Interviewer: The target is a VapC family toxin from a type II toxin-antitoxin system of an unclassified Sphingomonas, with this sequence: MIVVDASLAVKWFLTEPDSNLALDLLERAEPDLCGPHFLGQEVCRALVAAANARRVEAVTARSAIRVWLARIESGQMPLHPVDWRMVQRATNIAIDLGHPLADCIYLALAIELDCELATCDAKFQAKASAVYPRVRLLSDFN

The starting binder is a nanobody, numbered sequentially along its chain: DVQLQESGGGLVQAGGSLRLSCAASGSIEGFLSMGWWRQAPGKEREFVARIRVVGLLGLADSVKGRFTISIDSAENTLALQMNRLKPEDTAVYYCFAHELNRYWGQGTQVTVSS

Modelled complex:
């Protein structure tokens, strides 16, 4: 099982650097990918923002959102609840690293599930690996 | 459910060209990706090309500059134009589509003689 963050998951729907690698990871038979419930909203936010910025057509963004929500509802993208204990862990990590809370929520979930965290943020990976060694860049998954 | 129908495989001499087609049942709008994989005898299935309706996502290094992937939205078809074919391109070529689920075509044989 691998926790993915929004920087990675957005690449499934938007054409960005490394979208091919992100789709490669998604299209593998294993390991399964997952995230916190927050991931659901973050991907939707990014797709809405792309449409509002006219980086994609509105119809394309609506279709991508429909597919994303269908994957969540079908269980093909398992999303896990983040309780207040994990939020506290995430805040402590965020303060210790000097890093935004949102990314540290993904890290807290990966620690709780004892699994890898995949991210496209090299700065975050470098900081977080000092606290949790199972943080990997998308580019390192081959 | 999406059904994929491949066509255009065959025998060709080295240096020649082939065009593969893949017809999808239903609209391809909103697909995460469509593409081609290939499998040579005794080898694992390998990535060839991936595309989305809005544009190219990637090509394998071994086919870059020789192969072109395209979508015809009006016909709901995916195509792979293969130029300057080499014997090492000999394989079964599979059409792939990823919408909610992953779908594979039946495969079409491409044989490149020296």
């Amino acid at each position: 099982m691998i926790v993915v963050d929004a920087s990675l998951a957005v690449k499934w729907f938007l054409t960005e650097p490394d979208s091919n690698l992100a789709l490669d990871l998604l299209e593998r038979a294993e390991p399964d990918l997952c995230g916190p419930h927050f991931l659901g909203q973050e991907v939707c936010r990014a797709l809405v923002a792309a449409a509002n910025a006219r980086r994609v057509e509105a119809v394309t963004a609506r279709s991508a959102i429909r597919v994303w929500l269908a994957r969540i509802e079908s269980g093909q993208m398992p999303l896990h609840p983040v309780d207040w204990r994990m939020v506290q862990r995430a805040t402590n990590i965020a303060i210790d690293l000097g890093h935004p809370l949102a990314d540290c929520i993904y890290l807290a979930l990966a620690i709780e599930l004892d699994c890898e965290l995949a991210t496209c943020d090299a700065k975050f990976q470098a900081k977080a690996s000092a606290v949790y060694p199972r943080v990997r860049l998308l580019s390192d998954f081959n | 459910d999406v059904q994929l129908q491949e066509s255009g495989g065959g025998l060709v001499q080295a240096g020649g060209s082939l065009r593969l087609s893949c017809a999808a049942s239903g609209s391809i709008e909103g697909f995460l990706s469509m593409g081609w994989w290939r499998q040579a005898p005794g080898k694992e299935r390998e990535f060839v090309a991936r595309i989305r309706v809005v544009g190219l996502l990637g090509l394998a290094d071994s086919v870059k500059g020789r192969f072109t992937i395209s979508i015809d939205s009006a016909e709901n078809t995916l195509a792979l134009q293969m130029n300057r074919l080499k014997p090492e391109d000999t394989a079964v070529y599979y059409c792939f589509a990823h919408e909610l689920n992953r779908y594979w075509g039946q495969g079409t044989q491409v044989t490149v003689s020296s």

Where do they meet?

Designer: On a mostly helical surface of the target, spanning roughly K11 to E30 and V59 to Q76, with hydrophobic, polar and charged residues. All the structures and binding effects here come from computation, not measurement.

Interviewer: Round one changes the binder's CDR2 with R50S. Is that variant predicted to bind less well than the starting design?

Designer: Yes, far weaker binding is predicted. R50 forms a salt bridge with the target's E27, hydrogen-bonds to N20 and lies against L23. Serine has neither that reach nor the charge, which probably explains why no reliable complex emerges.

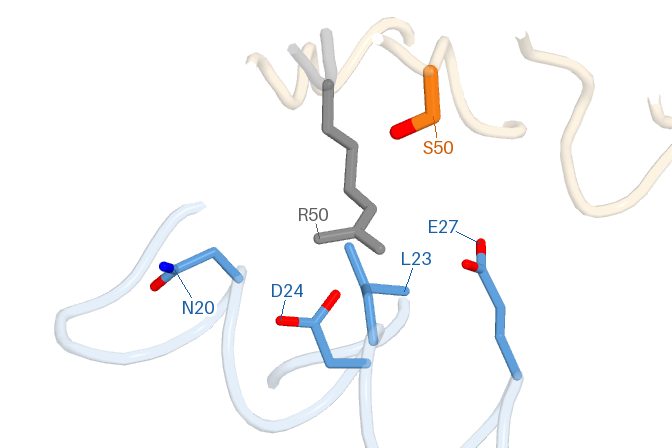
R50S beside the target's N20, L23, D24 and E27, with the old side chain gray, the new one orange and target residues blue. In every panel, a dashed line is a polar contact in that particular model; the text follows the consensus of the predictions, so the two can differ.

Interviewer: Does R52S, also in CDR2, weaken the interaction?

Designer: No, the predicted interaction is essentially unaffected. Arginine hydrogen-bonds to the target's W12 backbone and T15 and rests against F13, while serine only grazes L23. New contacts may compensate: the binder's L32 reaches L26 and V67, and its V54 meets F13. We keep the starting design.

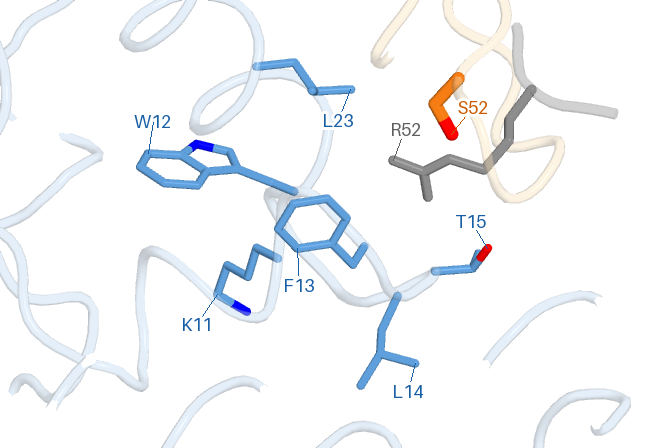
R52S with the target's K11 through T15 and L23.

Interviewer: Is V54S, in the same loop, predicted to make this a weaker binder?

Designer: No, a stronger one is predicted. Valine only brushes the target's T15, whereas serine hydrogen-bonds to it. A small hydroxyl seems a better partner for that threonine. This becomes the running best.

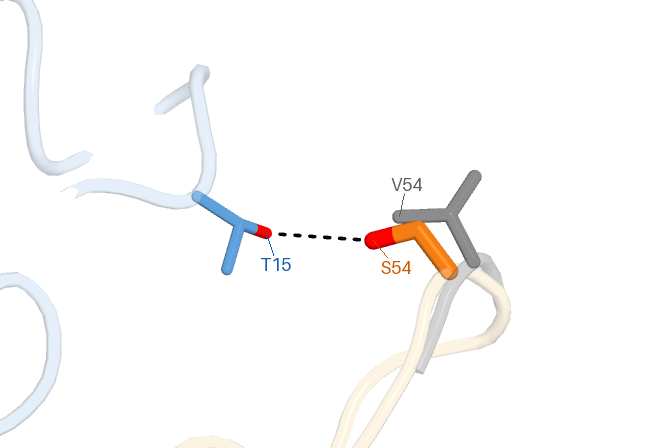
V54S beside the target's T15.

Interviewer: Does L57V, further along CDR2, improve predicted binding, or is it a liability?

Designer: It's predicted to be a severe liability, leaving no trustworthy pose. Leucine only skims the target's T15, S19, N20 and L23, so its contacts hardly explain this. Valine branches nearer the backbone and might disturb the loop.

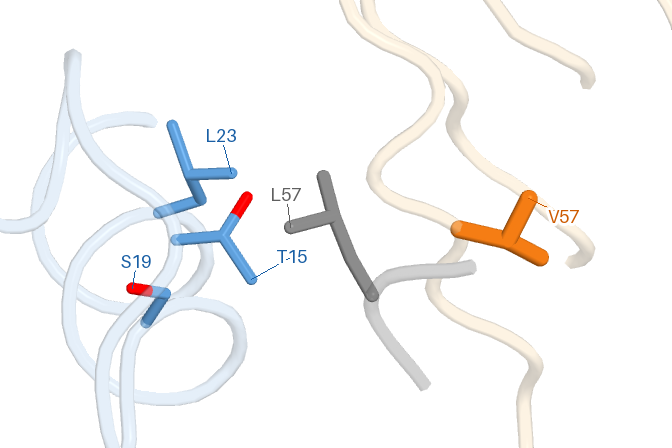
L57V with the target's T15, S19 and L23.

Interviewer: Is E99R, in CDR3, expected to bind less well than the running best?

Designer: Yes, much weaker binding is expected, with no dependable placement of the binder. Glutamate sits loosely by the target's V67 and R71. Reversing its charge near that arginine could cause repulsion.

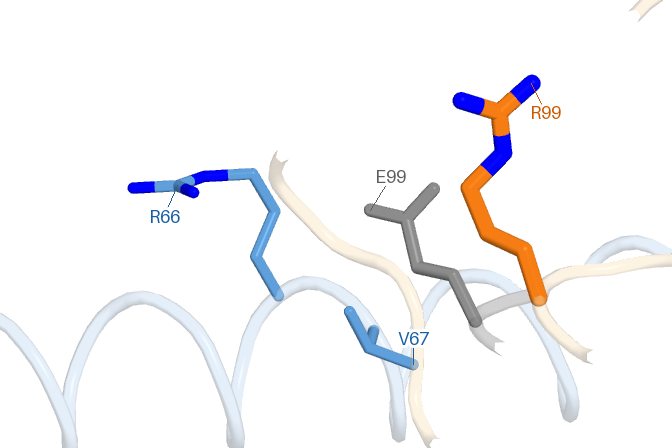
E99R near the target's R66 and V67.

Interviewer: Does G58T, in CDR2, weaken the interaction?

Designer: Yes, it weakens the modelled interaction sharply, and no convincing complex forms. Glycine makes only glancing contact with the target's N20, so there is little to lose directly. Threonine's branched side chain may fit badly here.

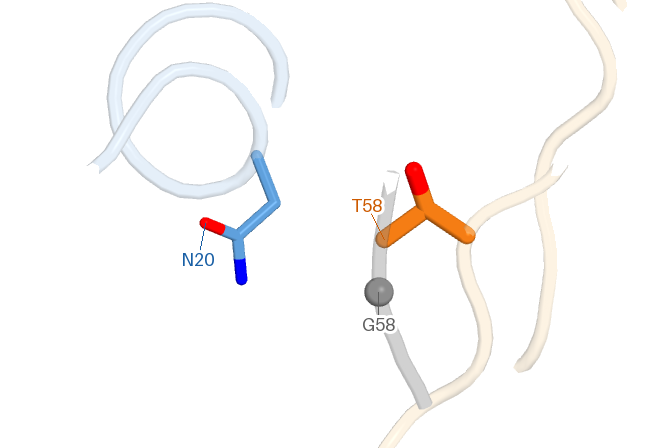
G58T beside the target's N20.

Interviewer: Is L32Y, in CDR1, expected to make the nanobody a weaker binder?

Designer: Yes, far weaker by prediction, without a credible pose. Leucine nestles against the target's F13. Tyrosine's rigid ring and hydroxyl may be too bulky or too polar for that hydrophobic spot.

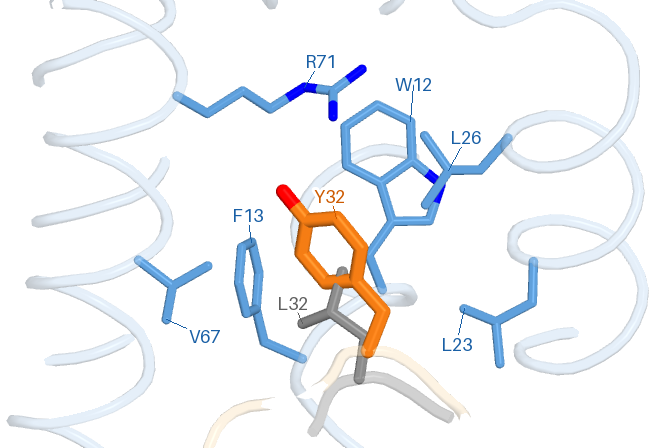
L32Y among the target's W12, F13, L23, L26, V67 and R71.

Interviewer: Is R102V, in CDR3, an improvement or a liability?

Designer: A large predicted liability. Arginine hydrogen-bonds to the target's backbone at L26 and R28 and lies along E27. Valine is short and has no side-chain hydrogen-bond donor, which may be why the binder finds no reliable position.

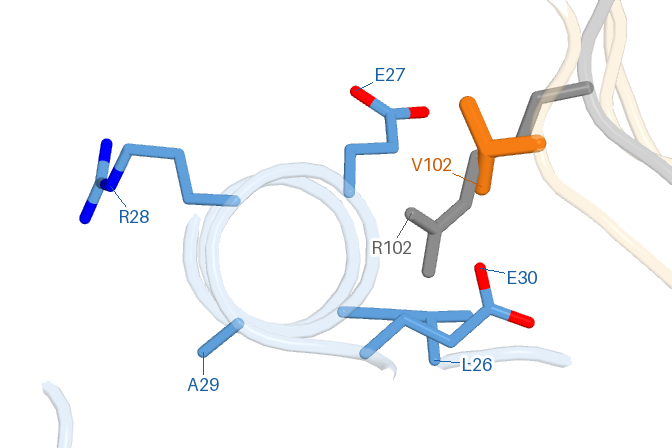
R102V with the target's L26 through E30.

Interviewer: Is the L100V variant, also in CDR3, predicted to bind less well than the running best?

Designer: No, better binding is predicted. Valine keeps leucine's contacts with the target's A70 and R71 and adds a backbone hydrogen bond to R71, perhaps because a shorter side chain lets the loop settle closer. The binder's H98 lets go of E27, but its L32 gains W12, L56 gains T15, and the L57 backbone bonds to N20. We carry L100V forward.

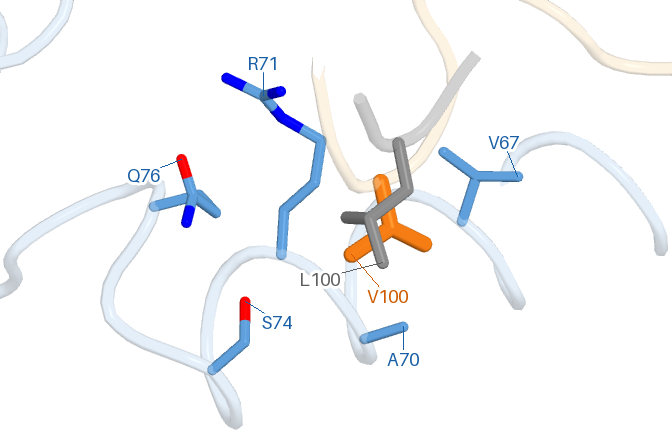
L100V with the target's V67, A70, R71, S74 and Q76.

Interviewer: Does L32I, in CDR1, weaken the interaction?

Designer: No, the predicted interaction tightens. Leucine now touches the target's W12, F13 and L23. Isoleucine keeps W12 and F13 and trades L23 for L26, V67 and R71. The binder's E29 also gains V59 and a hydrogen bond to T60, though its F96 loses E27 and E99 loses V67. Given the tyrosine result, this patch seems to want a well-fitting aliphatic shape. L32I joins the running best.

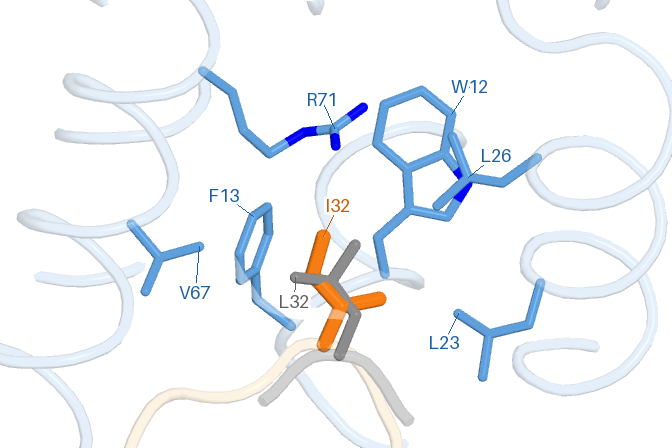
L32I among the target's W12, F13, L23, L26, V67 and R71.

Interviewer: Is R102K, in CDR3, predicted to make this a weaker binder?

Designer: No, computed binding is about the same. Arginine bonds to the target's L26 and E27 backbone and pairs with E30. Lysine gives up the backbone bonds but forms salt bridges with E27 and E30. Unlike valine, it preserves length and positive charge, which may be enough. Arginine stays.

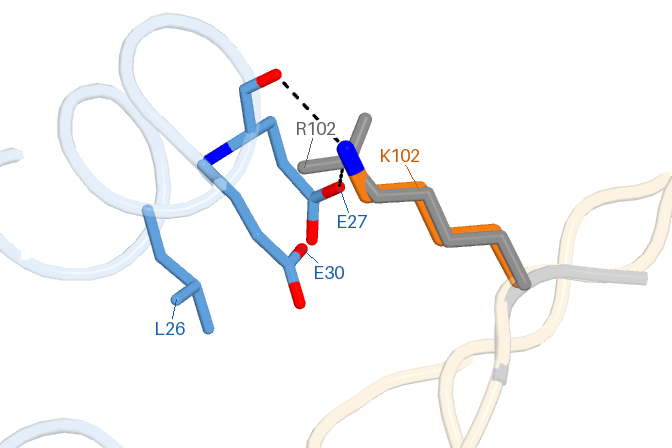
R102K with the target's L26, E27 and E30.

Interviewer: Does V100T, in the same loop, help or hurt?

Designer: It's predicted to hurt. Threonine keeps valine's contacts with the target's A70 and R71, including the backbone bond, so local contacts don't explain it. A hydroxyl may be costly where a methyl was tucked in. Elsewhere, the binder's E29 loses packing against T60 and S63, and its L56 loses L23.

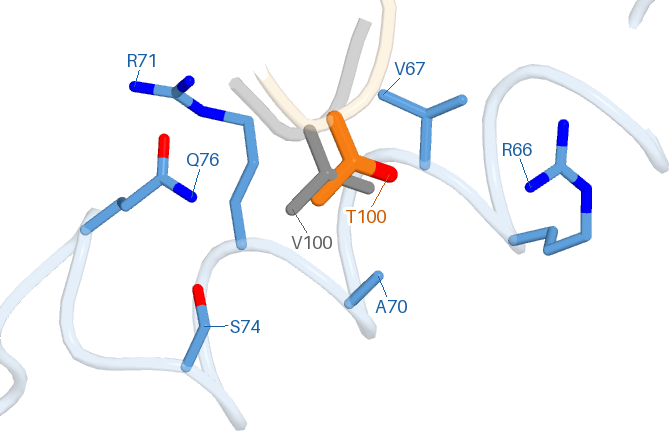
V100T with the target's R66, V67, A70, R71, S74 and Q76.

Interviewer: Is R52T, in CDR2, expected to bind less well than the running best?

Designer: Yes, weaker binding is expected. Arginine here bonds to the target's backbone at W12, F13 and L14, while threonine merely brushes L23. The binder's S33 and S54 pick up hydrogen bonds to E27 and T15, but its E29 loses V59 and T60. Serine was tolerated in an earlier design, perhaps through hydrophobic gains that don't appear here.

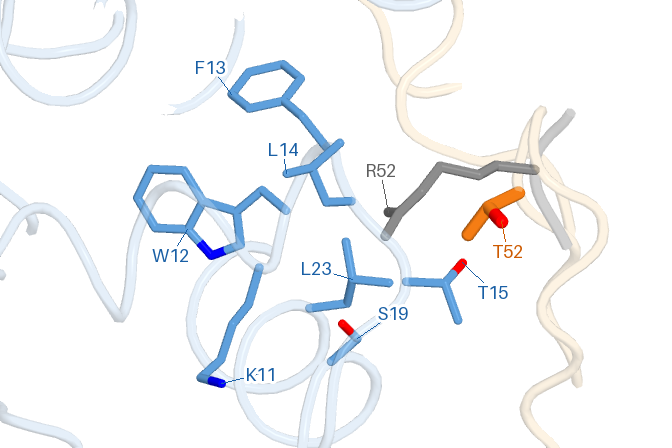
R52T with the target's K11 through T15, S19 and L23.

Interviewer: Does G58K, also in CDR2, weaken the interaction?

Designer: No, the modelled interaction strengthens. Where glycine hardly meets the target's N20, lysine lies against D24 and forms a salt bridge with it. The binder's R50 adds contacts with N20 and E27 and its S54 regains the T15 bond, though L56 loses L23. So this position can take a side chain, and lysine seems to offer the flexible reach and charge that threonine lacks. This is the new running best.

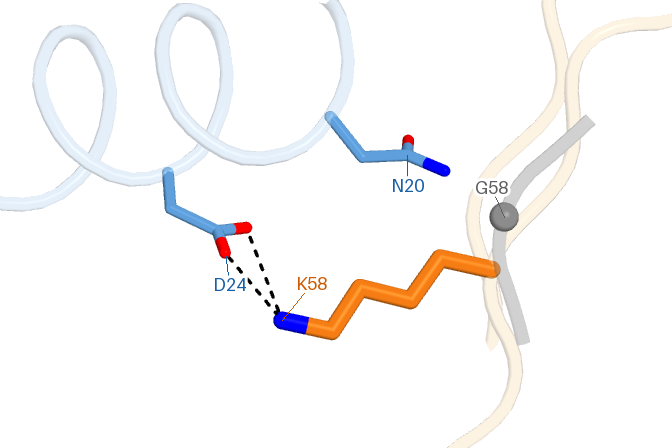
G58K with the target's N20 and D24.

Interviewer: Is R52L, in that same loop, expected to make it a weaker binder?

Designer: Yes, it's predicted to be much weaker. Arginine now hydrogen-bonds along the target's backbone from K11 to L14 and touches F13 and L23. Leucine retains only L23, and the binder's R50 and K58 lose packing against E27 and D24. Arginine seems harder to replace in these later designs, where it engages more of that backbone.

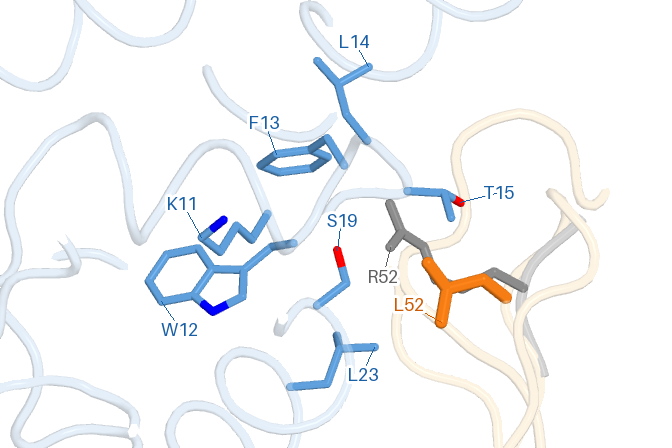
R52L with the target's K11 through T15, S19 and L23.

Interviewer: Does V53I, next door, improve computed binding, or is it a liability?

Designer: Neither; it's predicted to be neutral. Neither valine nor isoleucine keeps lasting contact with the target, so an extra carbon probably has little to act on. Valine remains.

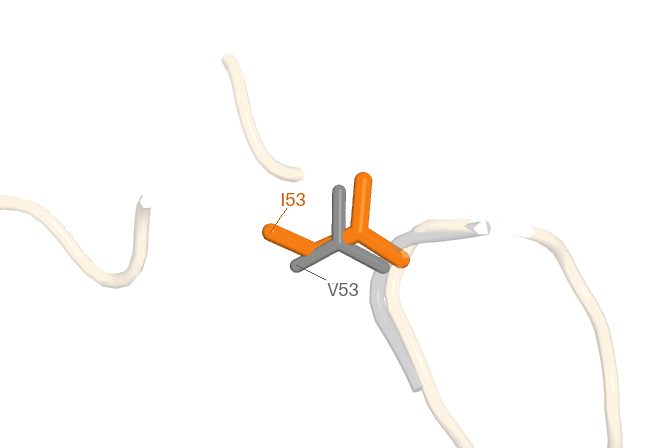
V53I, with no target residue close enough to be drawn.

Interviewer: Is weaker binding predicted for R102K, in CDR3, now that the running best carries K58?

Designer: No, comparable binding is predicted. Lysine loses arginine's bonds to the target's L26 and E27 backbone and its packing against E27, but keeps the E30 salt bridge. That again points to a long, positive side chain as the main requirement. We keep arginine.

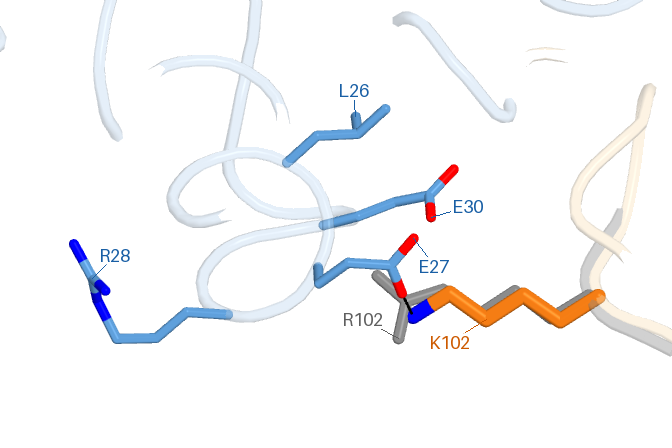
R102K with the target's L26, E27, R28 and E30.

Interviewer: Does S54N, in CDR2, weaken the interaction?

Designer: Yes, greatly in the prediction, with no believable bound arrangement. Serine hydrogen-bonds to the target's T15. Asparagine can make hydrogen bonds too, but its larger amide may not suit the space or the angle, so polarity alone seems insufficient.

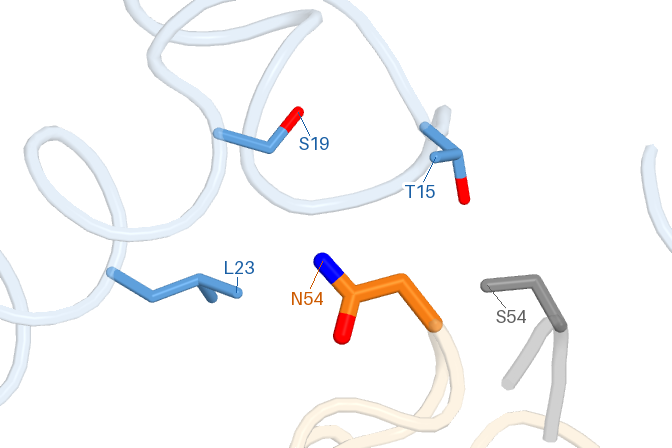
S54N with the target's T15, S19 and L23.

Interviewer: Which design comes out best overall?

Designer: The one carrying L32I+V54S+G58K+L100V. It is predicted to bind far better than the start, with a confidently modelled interface. Its sequence is: DVQLQESGGGLVQAGGSLRLSCAASGSIEGFISMGWWRQAPGKEREFVARIRVSGLLKLADSVKGRFTISIDSAENTLALQMNRLKPEDTAVYYCFAHEVNRYWGQGTQVTVSS

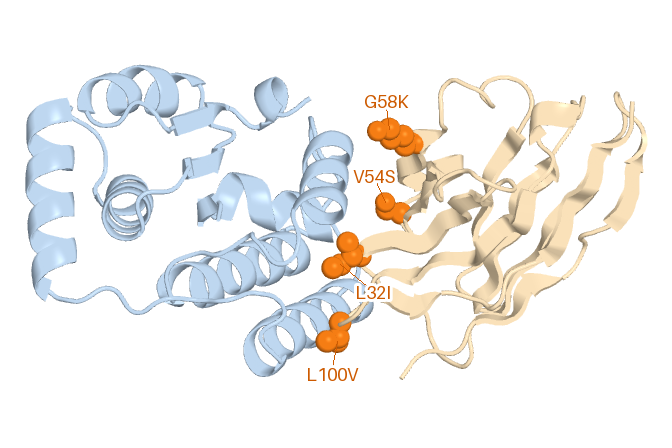
The whole final complex, with the target pale blue, the binder pale orange and side chains that differ from the start as orange spheres.

Interviewer: What does this target want from a binder?

Designer: The predictions favor long, positive side chains facing the target's acidic residues: the binder's R50 for D24 and E27, K58 for D24, and arginine or lysine at 102 for E30. They also favor keeping R52 against the target's K11 to L14 backbone, although serine was tolerated early on.

The hydrophobic contacts appear to need closely fitted aliphatic residues: isoleucine at binder position 32 against the target's F13 and L26, and valine at 100 against A70 and R71. A small hydroxyl at 54 suits the target's T15. The binder's L57 and E99 are worth keeping despite their light contacts, while 53 accepts valine or isoleucine.

The predictions argue against serine at 50, valine at 57 or 102, tyrosine at 32, threonine or leucine at 52, asparagine at 54, threonine at 58 or 100, and arginine at 99.